Nanobody side chains at the surface of IscA

A proline stands where a short loop runs into a strand on IscA, an iron-binding protein of Fe-S cluster assembly, here from the Terrabacteria group. Around it lies the site for a 119-residue nanobody, with hydrophobic side chains from a helix and several strands bordered by acidic ones. Every structure and binding outcome below is a computed prediction, and none has been measured in an experiment.

Target sequence: MIEVTPDAKELFQSVEHPEGTVLRLDPVLDQETGQTQVGIAAGEPKADDQVIEHAGESLLHIAAPVSEALDGATINVVDTPEGPAIGIAPPETGPSENGPGGQG

Starting nanobody: QVQLQESGGGLVQAGGSLRLSCAASGYLDGIYAMAWYRQAPGKEREFVAAIWVTGRTYYADSVKGRFTISRDNAKNTVYLQMNSLKPEDTAVYYCAARAFGYYGQETYWGQGTQVTVSS

Co-folded model of the target and the binder:
């Protein structure tokens, strides 16, 4: 199972996507490396998805293979040199708090 | 996909103000943030400011207190109000949209607008 922080939930709640679709964390083949990566995109819900909810509303679906491969990971908002972004942290979350919004 | 149209660049004296606009059109689904970047000649593109769809704003340290990013939701337009301009603010300013796409997080760029701050 993957966890999602409150800040990331708020973001997913605010993102528009086409009717009949959900925001979905899905395995994606990287054509350059031949390795499977993880992407976030609008897609069709699947029965075996892990579903992240708030107040009974689905915010994010996580494909079962991703939820299993990244068991215990956390989706959060991270600071980067190019501004804040969505990240996936391993089960050991870093002790450091946010960085300033600065140049990298 | 999404199309970004910047406007408002130009020549301004140091200490002056300028307001940039970025109108977004086309396919807007999945966009989670709008941002401004800038690139001076011979330098790397650098982050200036961002506004997320939640309304939360972020600024580079070099512009905090002088620049303000805002959004008009009805017009799908993001603004950058630039006050107390300095010659070092001279650059091409790019609007960017960050979106969730099928292959992960993607960034879409405008064509850029020149800002020149004279002494």
């Amino acid at each position: 199972m993957i966890e999602v922080t409150p800040d990331a939930k708020e973001l997913f709640q605010s993102v528009e996507h086409p009717e009949g679709t959900v925001l979905r964390l899905d395995p994606v083949l990287d054509q350059e490396t031949g390795q499977t990566q993880v992407g976030i995109a609008a897609g069709e819900p699947k029965a075996d998805d892990q579903v992240i909810e708030h107040a009974g509303e689905s915010l994010l679906h996580i494909a079962a293979p991703v939820s299993e491969a990244l068991d215990g990971a956390t989706i959060n908002v991270v600071d980067t040199p190019e501004g804040p972004a969505i990240g996936i942290a391993p089960p050991e979350t870093g002790p450091s708090e946010n960085g300033p919004g600065g140049q990298g | 996909q999404v199309q970004l149209q910047e406007s408002g660049g130009g020549l301004v004296q140091a200490g002056g103000s300028l307001r940039l606009s970025c109108a977004a059109s086309g396919y807007l689904d999945g966009i989670y943030a709008m941002a401004w970047y800038r690139q001076a000649p011979g330098k790397e593109r650098e982050f200036v400011a961002a506004i997320w769809v939640t309304g939360r704003t972020y600024y580079a340290d070099s512009v905090k207190g002088r620049f303000t990013i805002s959004r008009d939701n009805a017009k799908n337009t993001v603004y950058l109000q630039m006050n107390s301009l300095k010659p070092e603010d001279t650059a091409v300013y790019y609007c960017a949209a960050r979106a969730f796409g099928y292959y992960g997080q993607e960034t879409y760029w405008g064509q850029g607008t020149q800002v020149t701050v004279s002494s």

Numbering runs sequentially along each chain and follows no antibody scheme. The proline is target Pro84, initially contacted by binder Trp52 and Tyr58 in CDR2, the second binding loop, and Arg98 in CDR3. Each mutant is built from and compared with the reference, the best design so far.

1. Two CDR3 edits come first: tyrosine 102 to arginine and glutamine 105 to glutamate. Tyr102 grazes target Val28, while Gln105 lies against target Ile86 and hydrogen-bonds to its backbone. Predicted binding by this mutant surpasses that of the starting design, and it becomes the reference. Both new side chains make only light contact, Arg102 with target Thr21, Ala41, Ala42 and Glu44, and Glu105 with target Ile40. Binder Phe100 trades target Ile86 for Leu23, and the backbone hydrogen bond of binder Gly101 moves from target Ile40 to Ala42. The gain may come from this reseating of the loop.

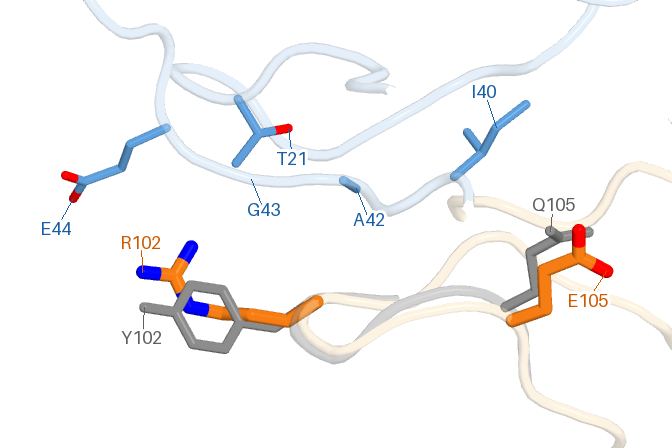
Tyrosine 102 to arginine and glutamine 105 to glutamate near target Thr21, Ile40, Ala42 and Glu44, with the old binder laid onto the new pose, old side chains gray, new ones orange and target residues blue. These views use one predicted model apiece and draw its polar contacts as dashes; the text counts only contacts that most of the models share.

2. The edits are aspartate 29 to leucine and arginine 98 to proline. Asp29, in CDR1, rests on target His17 and Pro18 near the like charge of Glu16, and Arg98 hydrogen-bonds to the backbone of target Pro84. If these edits go ahead, the reference is expected to remain by far the better binder. The mutant cannot be placed reliably on the target. Proline may distort the base of CDR3, though its effect is not isolated.

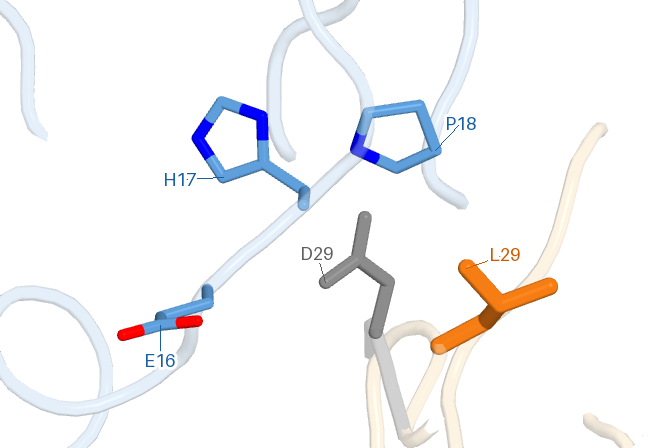
Aspartate 29 to leucine, overlaid on the reference pose beside target Glu16, His17 and Pro18.

3. This mutant changes aspartate 29 to glutamate, beside target His17 and Pro18, and arginine 102 to tyrosine, replacing the side chain that skims target Thr21 and Glu44. When both are applied, predicted binding should persist about unchanged, so the reference stays. Glu29 keeps the same packing partners, and Tyr102 leans on target Thr21. Arginine seems dispensable at 102, which hints that Glu105 matters in mutant 1.

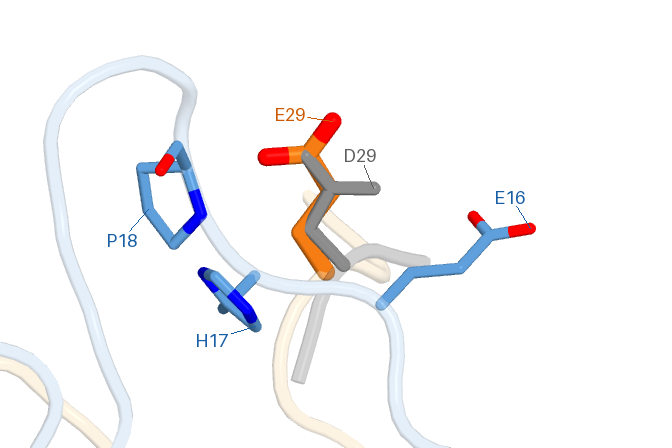
Aspartate 29 to glutamate beside target Glu16, His17 and Pro18.

4. Next come aspartate 29 to phenylalanine, at target His17 and Pro18, and tyrosine 58 to phenylalanine, at target Pro84. The pair keeps computed affinity near the reference baseline and is not retained. Phe29 covers target Glu16, His17 and Pro18, and Phe58 still meets target Pro84. Position 29 appears permissive, and the Tyr58 hydroxyl seems to add little.

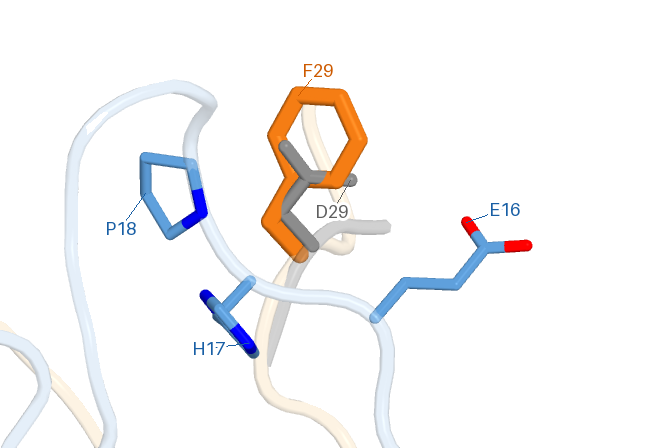
Aspartate 29 to phenylalanine beside target Glu16, His17 and Pro18.

5. The edits are glycine 30 to arginine and arginine 98 to glutamate. Gly30 shares a backbone-to-backbone hydrogen bond with target Glu16, and Arg98 bonds to the backbone of target Pro84. Placed in the reference, they shift modelled binding sharply for the worse, leaving no dependable pose. Glutamate cannot donate a hydrogen bond to a carbonyl and brings negative charge near target Glu82, while arginine may crowd the close approach at position 30.

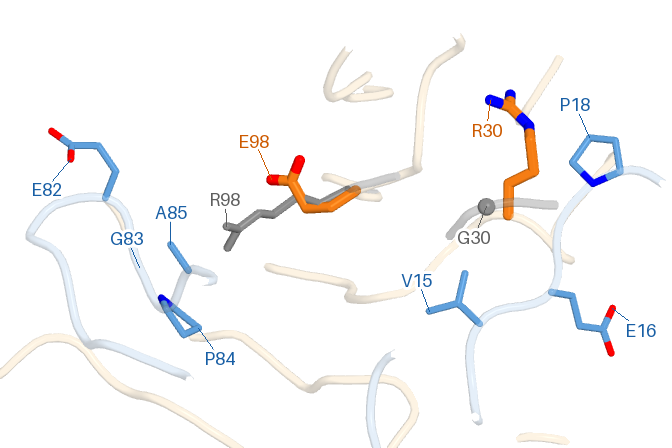
Glycine 30 to arginine and arginine 98 to glutamate, overlaid on the reference pose near target Glu16, Glu82 and Pro84.

6. Here glycine 30 to valine, at the backbone bond to target Glu16, joins tyrosine 58 to phenylalanine, at target Pro84. Predicted binding by the mutant trails far behind the reference, and its placement is uncertain. Since Phe58 is tolerated in mutant 4, valine is the likelier cause. Its branched side chain may not fit where the two backbones meet.

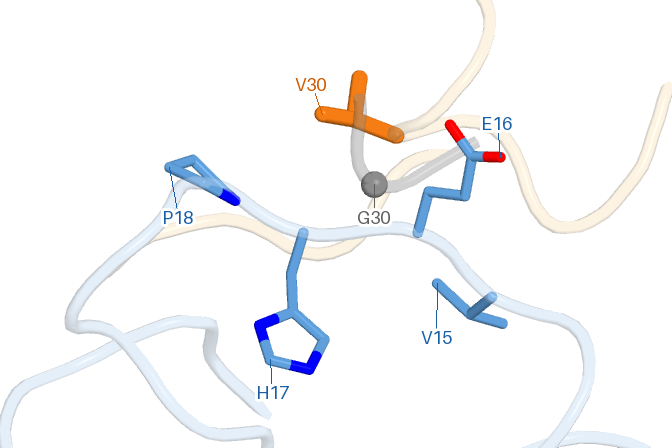
Glycine 30 to valine, overlaid on the reference pose beside target Val15 through Pro18.

7. The edits are phenylalanine 100 to threonine and arginine 102 to methionine. Phe100 sits among target Leu11, Phe12, Val15, Leu23 and Ile40, whereas Arg102 only brushes the surface around target Ala42. If both go ahead, the reference is predicted to be much the better binder. No trustworthy pose emerges. Small, polar threonine probably leaves the hydrophobic pocket underfilled, although methionine may contribute to the loss.

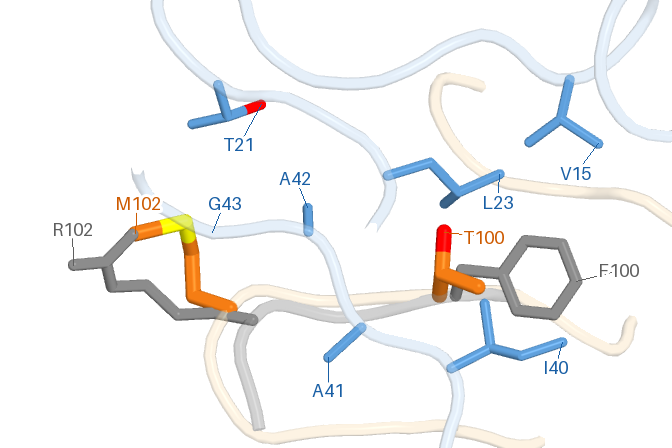
Phenylalanine 100 to threonine and arginine 102 to methionine near target Val15, Thr21, Leu23 and Ile40.

8. This mutant combines valine 53 to methionine with glutamate 105 to tyrosine. Val53 rests against Ser14 of the target helix, and Glu105 just reaches target Ile40. When these are applied, modelled binding should weaken greatly relative to the reference. The complex is too uncertain to read. Both replacements are larger, but the modest original contacts do not explain such a loss.

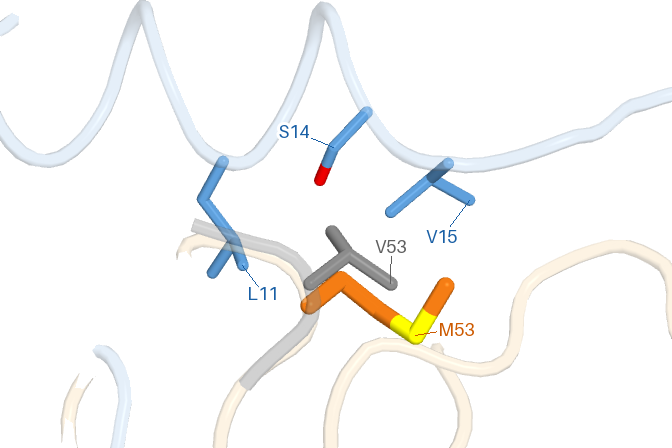
Valine 53 to methionine beside target Leu11, Ser14 and Val15.

9. The edits are leucine 28 to tyrosine and phenylalanine 100 to leucine. Leu28 has no consistent target contact, and Phe100 occupies the hydrophobic pocket. With the reference as the baseline, the pair raises predicted affinity, and both edits are carried forward. Tyr28 also lacks a steady partner, while Leu100 contacts target Phe12, Val15 and Ile40. The Gly101 backbone bond returns to target Ile40, binder Tyr37 and Tyr103 pack against target Glu82 and Val28 respectively, and binder Asp29 no longer lies close to target Glu16. Leucine may keep the pocket filled while letting its neighbours settle, but neither edit is tested alone.

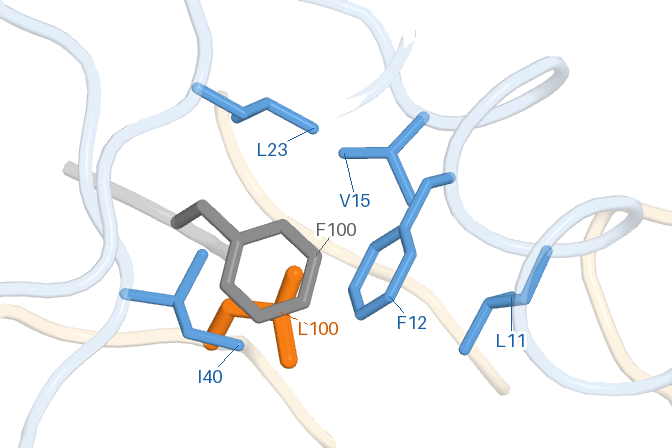
Phenylalanine 100 to leucine among target Leu11, Phe12, Val15, Leu23 and Ile40.

10. Next are arginine 56 to glutamate and glycine 101 to leucine. Arg56 forms salt bridges with target Asp7 and Glu10, and Gly101 pairs its backbone with that of target Ile40. Placed in the reference, these edits shift computed binding very unfavorably, with no reliable pose. Either could be responsible: glutamate turns attraction into repulsion, and leucine adds bulk against a target strand.

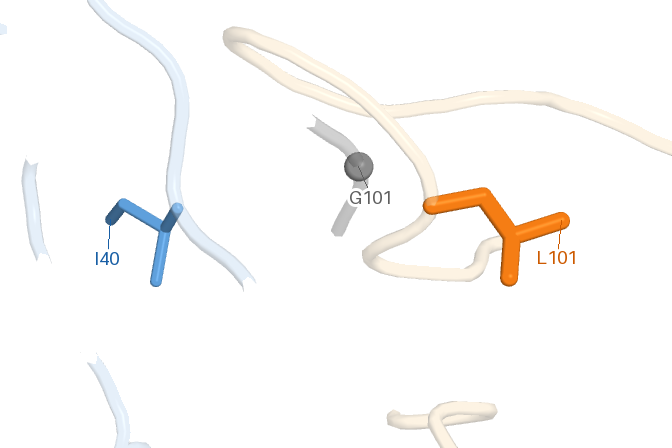
Glycine 101 to leucine, overlaid on the reference pose beside target Ile40.

11. Three edits arrive together: aspartate 29 to proline, tyrosine 32 to isoleucine and tyrosine 58 to phenylalanine. The old residues touch target Pro18, Leu11 and Pro84, respectively. Predicted binding falls far short of the reference, and the mutant's position is unresolved. Given the earlier tolerance of Phe58, suspicion falls on CDR1, where proline may strain the backbone and isoleucine lacks the reach of the ring.

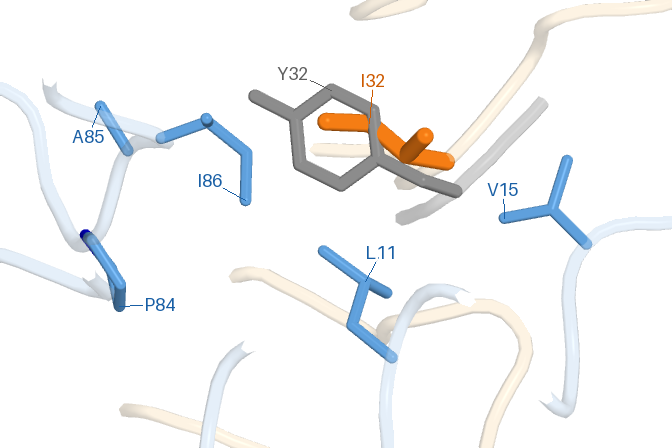
Tyrosine 32 to isoleucine near target Leu11, Val15, Pro84 and Ile86.

12. The edits are tyrosine 32 to isoleucine, tryptophan 52 to tyrosine and leucine 100 to phenylalanine. Tyr32 touches target Leu11, Trp52 spans target Leu11, Val77, Pro84 and Ala85, and Leu100 sits in the pocket. If these go ahead, the reference is expected to bind far better than the mutant. Ile32 still meets target Leu11, and Phe100 keeps the pocket contacts and adds target Ile86. Tyr52, however, retains only target Pro84, through packing and a hydrogen bond to its backbone, and binder Arg98 loses its bond to the backbone of target Glu82. A plausible cause is the loss of the broad indole ring that bridges helix and strands.

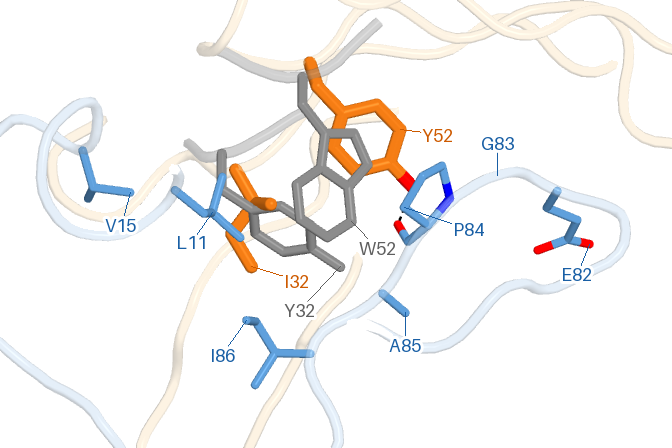
Tryptophan 52 to tyrosine and tyrosine 32 to isoleucine near target Leu11 and Glu82 through Ile86.

13. The same positions now take tyrosine 32 to isoleucine, tryptophan 52 to threonine and leucine 100 to tryptophan, replacing residues that touch target Leu11, Pro84 and the pocket. When these are applied, predicted binding should weaken severely against the reference. There is no credible pose to inspect. Threonine probably covers too little hydrophobic surface, and tryptophan may overfill the pocket.

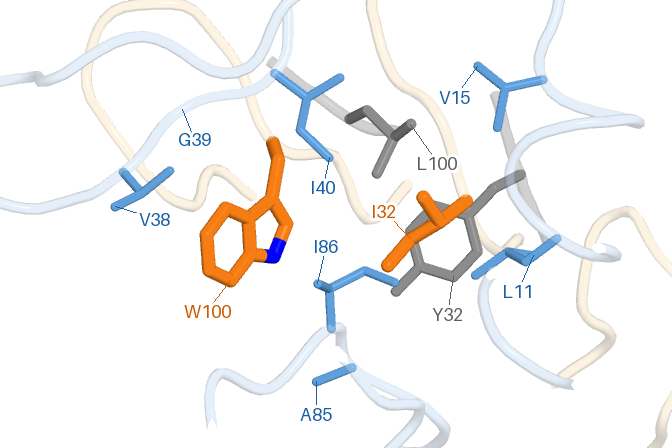
Leucine 100 to tryptophan and tyrosine 32 to isoleucine near target Leu11, Val15, Ile40 and Ile86.

14. The edits are aspartate 29 to asparagine, tyrosine 58 to leucine and arginine 98 to tyrosine. Asp29 touches target Pro18, Tyr58 lies on target Pro84, and Arg98 hydrogen-bonds to the backbone of target Glu82 and Pro84. Against the reference baseline, the trio raises computed affinity, and this mutant becomes the reference. Asn29 meets target His17, Leu58 meets target Asp79 and Gly83, and Tyr98 rests on target Pro84. Binder Tyr32, Ala33 and Phe47 gain contacts with target Ile86, Pro84 and Pro81, respectively. In exchange, Tyr37 stops packing against target Glu82, Leu100 leaves target Val15, and Gly101 gives up its bond to target Ile40. Closer packing around the proline may outweigh the lost hydrogen bonds, though the credit cannot be divided among the edits.

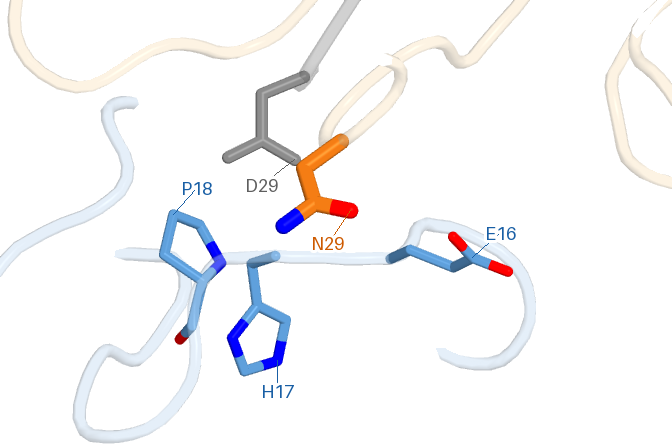
Aspartate 29 to asparagine beside target Glu16, His17 and Pro18.

15. This mutant changes glycine 30 to lysine and tyrosine 32 to leucine. Gly30 holds the backbone bond to target Glu16, and Tyr32 touches target Leu11 and Ile86. Placed in the reference, the edits shift predicted binding steeply downward. Lys30 lies against target Val15 and His17 without that bond, and Leu32 reaches only target Leu11. Binder Tyr98 gains target Ala85 and a bond to the Ile86 backbone, but Leu100 loses target Ile86 and Gly101 loses a backbone bond to target Ala42. Disturbing CDR1 seems to unsettle CDR3 as well.

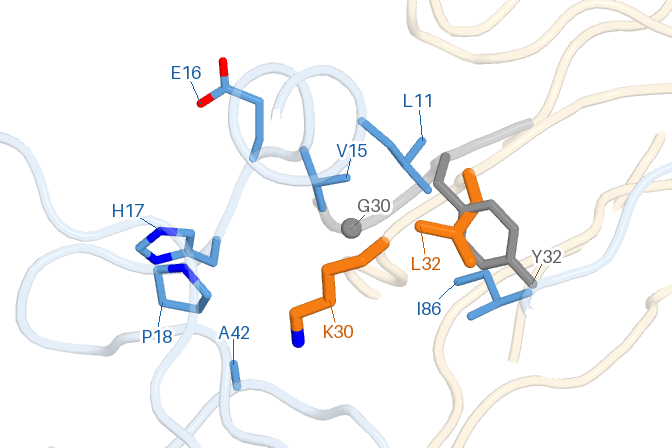
Tyrosine 32 to leucine and glycine 30 to lysine near target Leu11, Val15, Glu16, His17 and Ile86.

16. The edits are tyrosine 27 to threonine and asparagine 29 to tyrosine. Tyr27 makes no lasting target contact, and Asn29 touches target His17. Predicted binding by the mutant trails that of the reference. Thr27 likewise finds no steady partner, and Tyr29 contacts target His17 and Pro18, so the contacts do not explain the decline. Tyr27 may help shape CDR1.

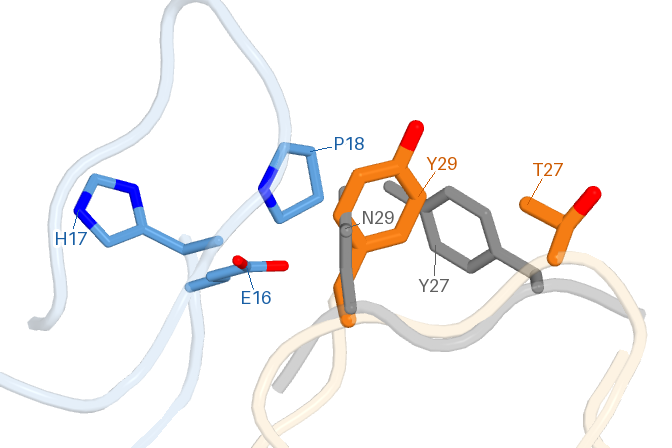
Asparagine 29 to tyrosine and tyrosine 27 to threonine, with target Glu16, His17 and Pro18.

The best design overall is mutant 14, which differs from the start by Tyr28, Asn29, Leu58, Tyr98, Leu100, Arg102 and Glu105. It is predicted to bind far better than the start, and its interface is modelled with moderate confidence.

Final sequence: QVQLQESGGGLVQAGGSLRLSCAASGYYNGIYAMAWYRQAPGKEREFVAAIWVTGRTLYADSVKGRFTISRDNAKNTVYLQMNSLKPEDTAVYYCAAYALGRYGEETYWGQGTQVTVSS

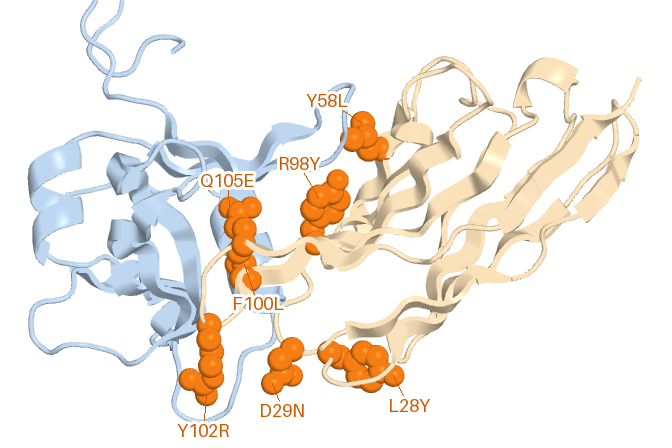
The whole final complex, with the target pale blue, the binder pale orange and the side chains that differ from the start as orange spheres.

For this target, the predictions favor hydrophobic coverage flanked by backbone hydrogen bonds. Binder Trp52 supplies a broad ring across target Leu11, Val77, Pro84 and Ala85, and Tyr32 links target Leu11 to Ile86. Position 100 suits leucine or phenylalanine, with leucine in the best design, against target Leu23, Ile40 and Ile86. Around target Pro84, the favored combination includes an aromatic Tyr98 and an aliphatic Leu58. Glycines at binder positions 30 and 101 pair with the backbone of target Glu16 and Ala42, and Arg56 offers a positive charge to the acidic border, at target Asp79 in the final model. Positions 29 and 102 appear more forgiving.

The predictions disfavor side chains in place of either glycine, smaller residues at 32 or 52, threonine or tryptophan at 100, glutamate at 56 or 98, proline at 29 or 98, and added bulk at 53 and 105 together. Each of these cautions comes from mutants with several edits, so it applies most firmly to the combinations tried.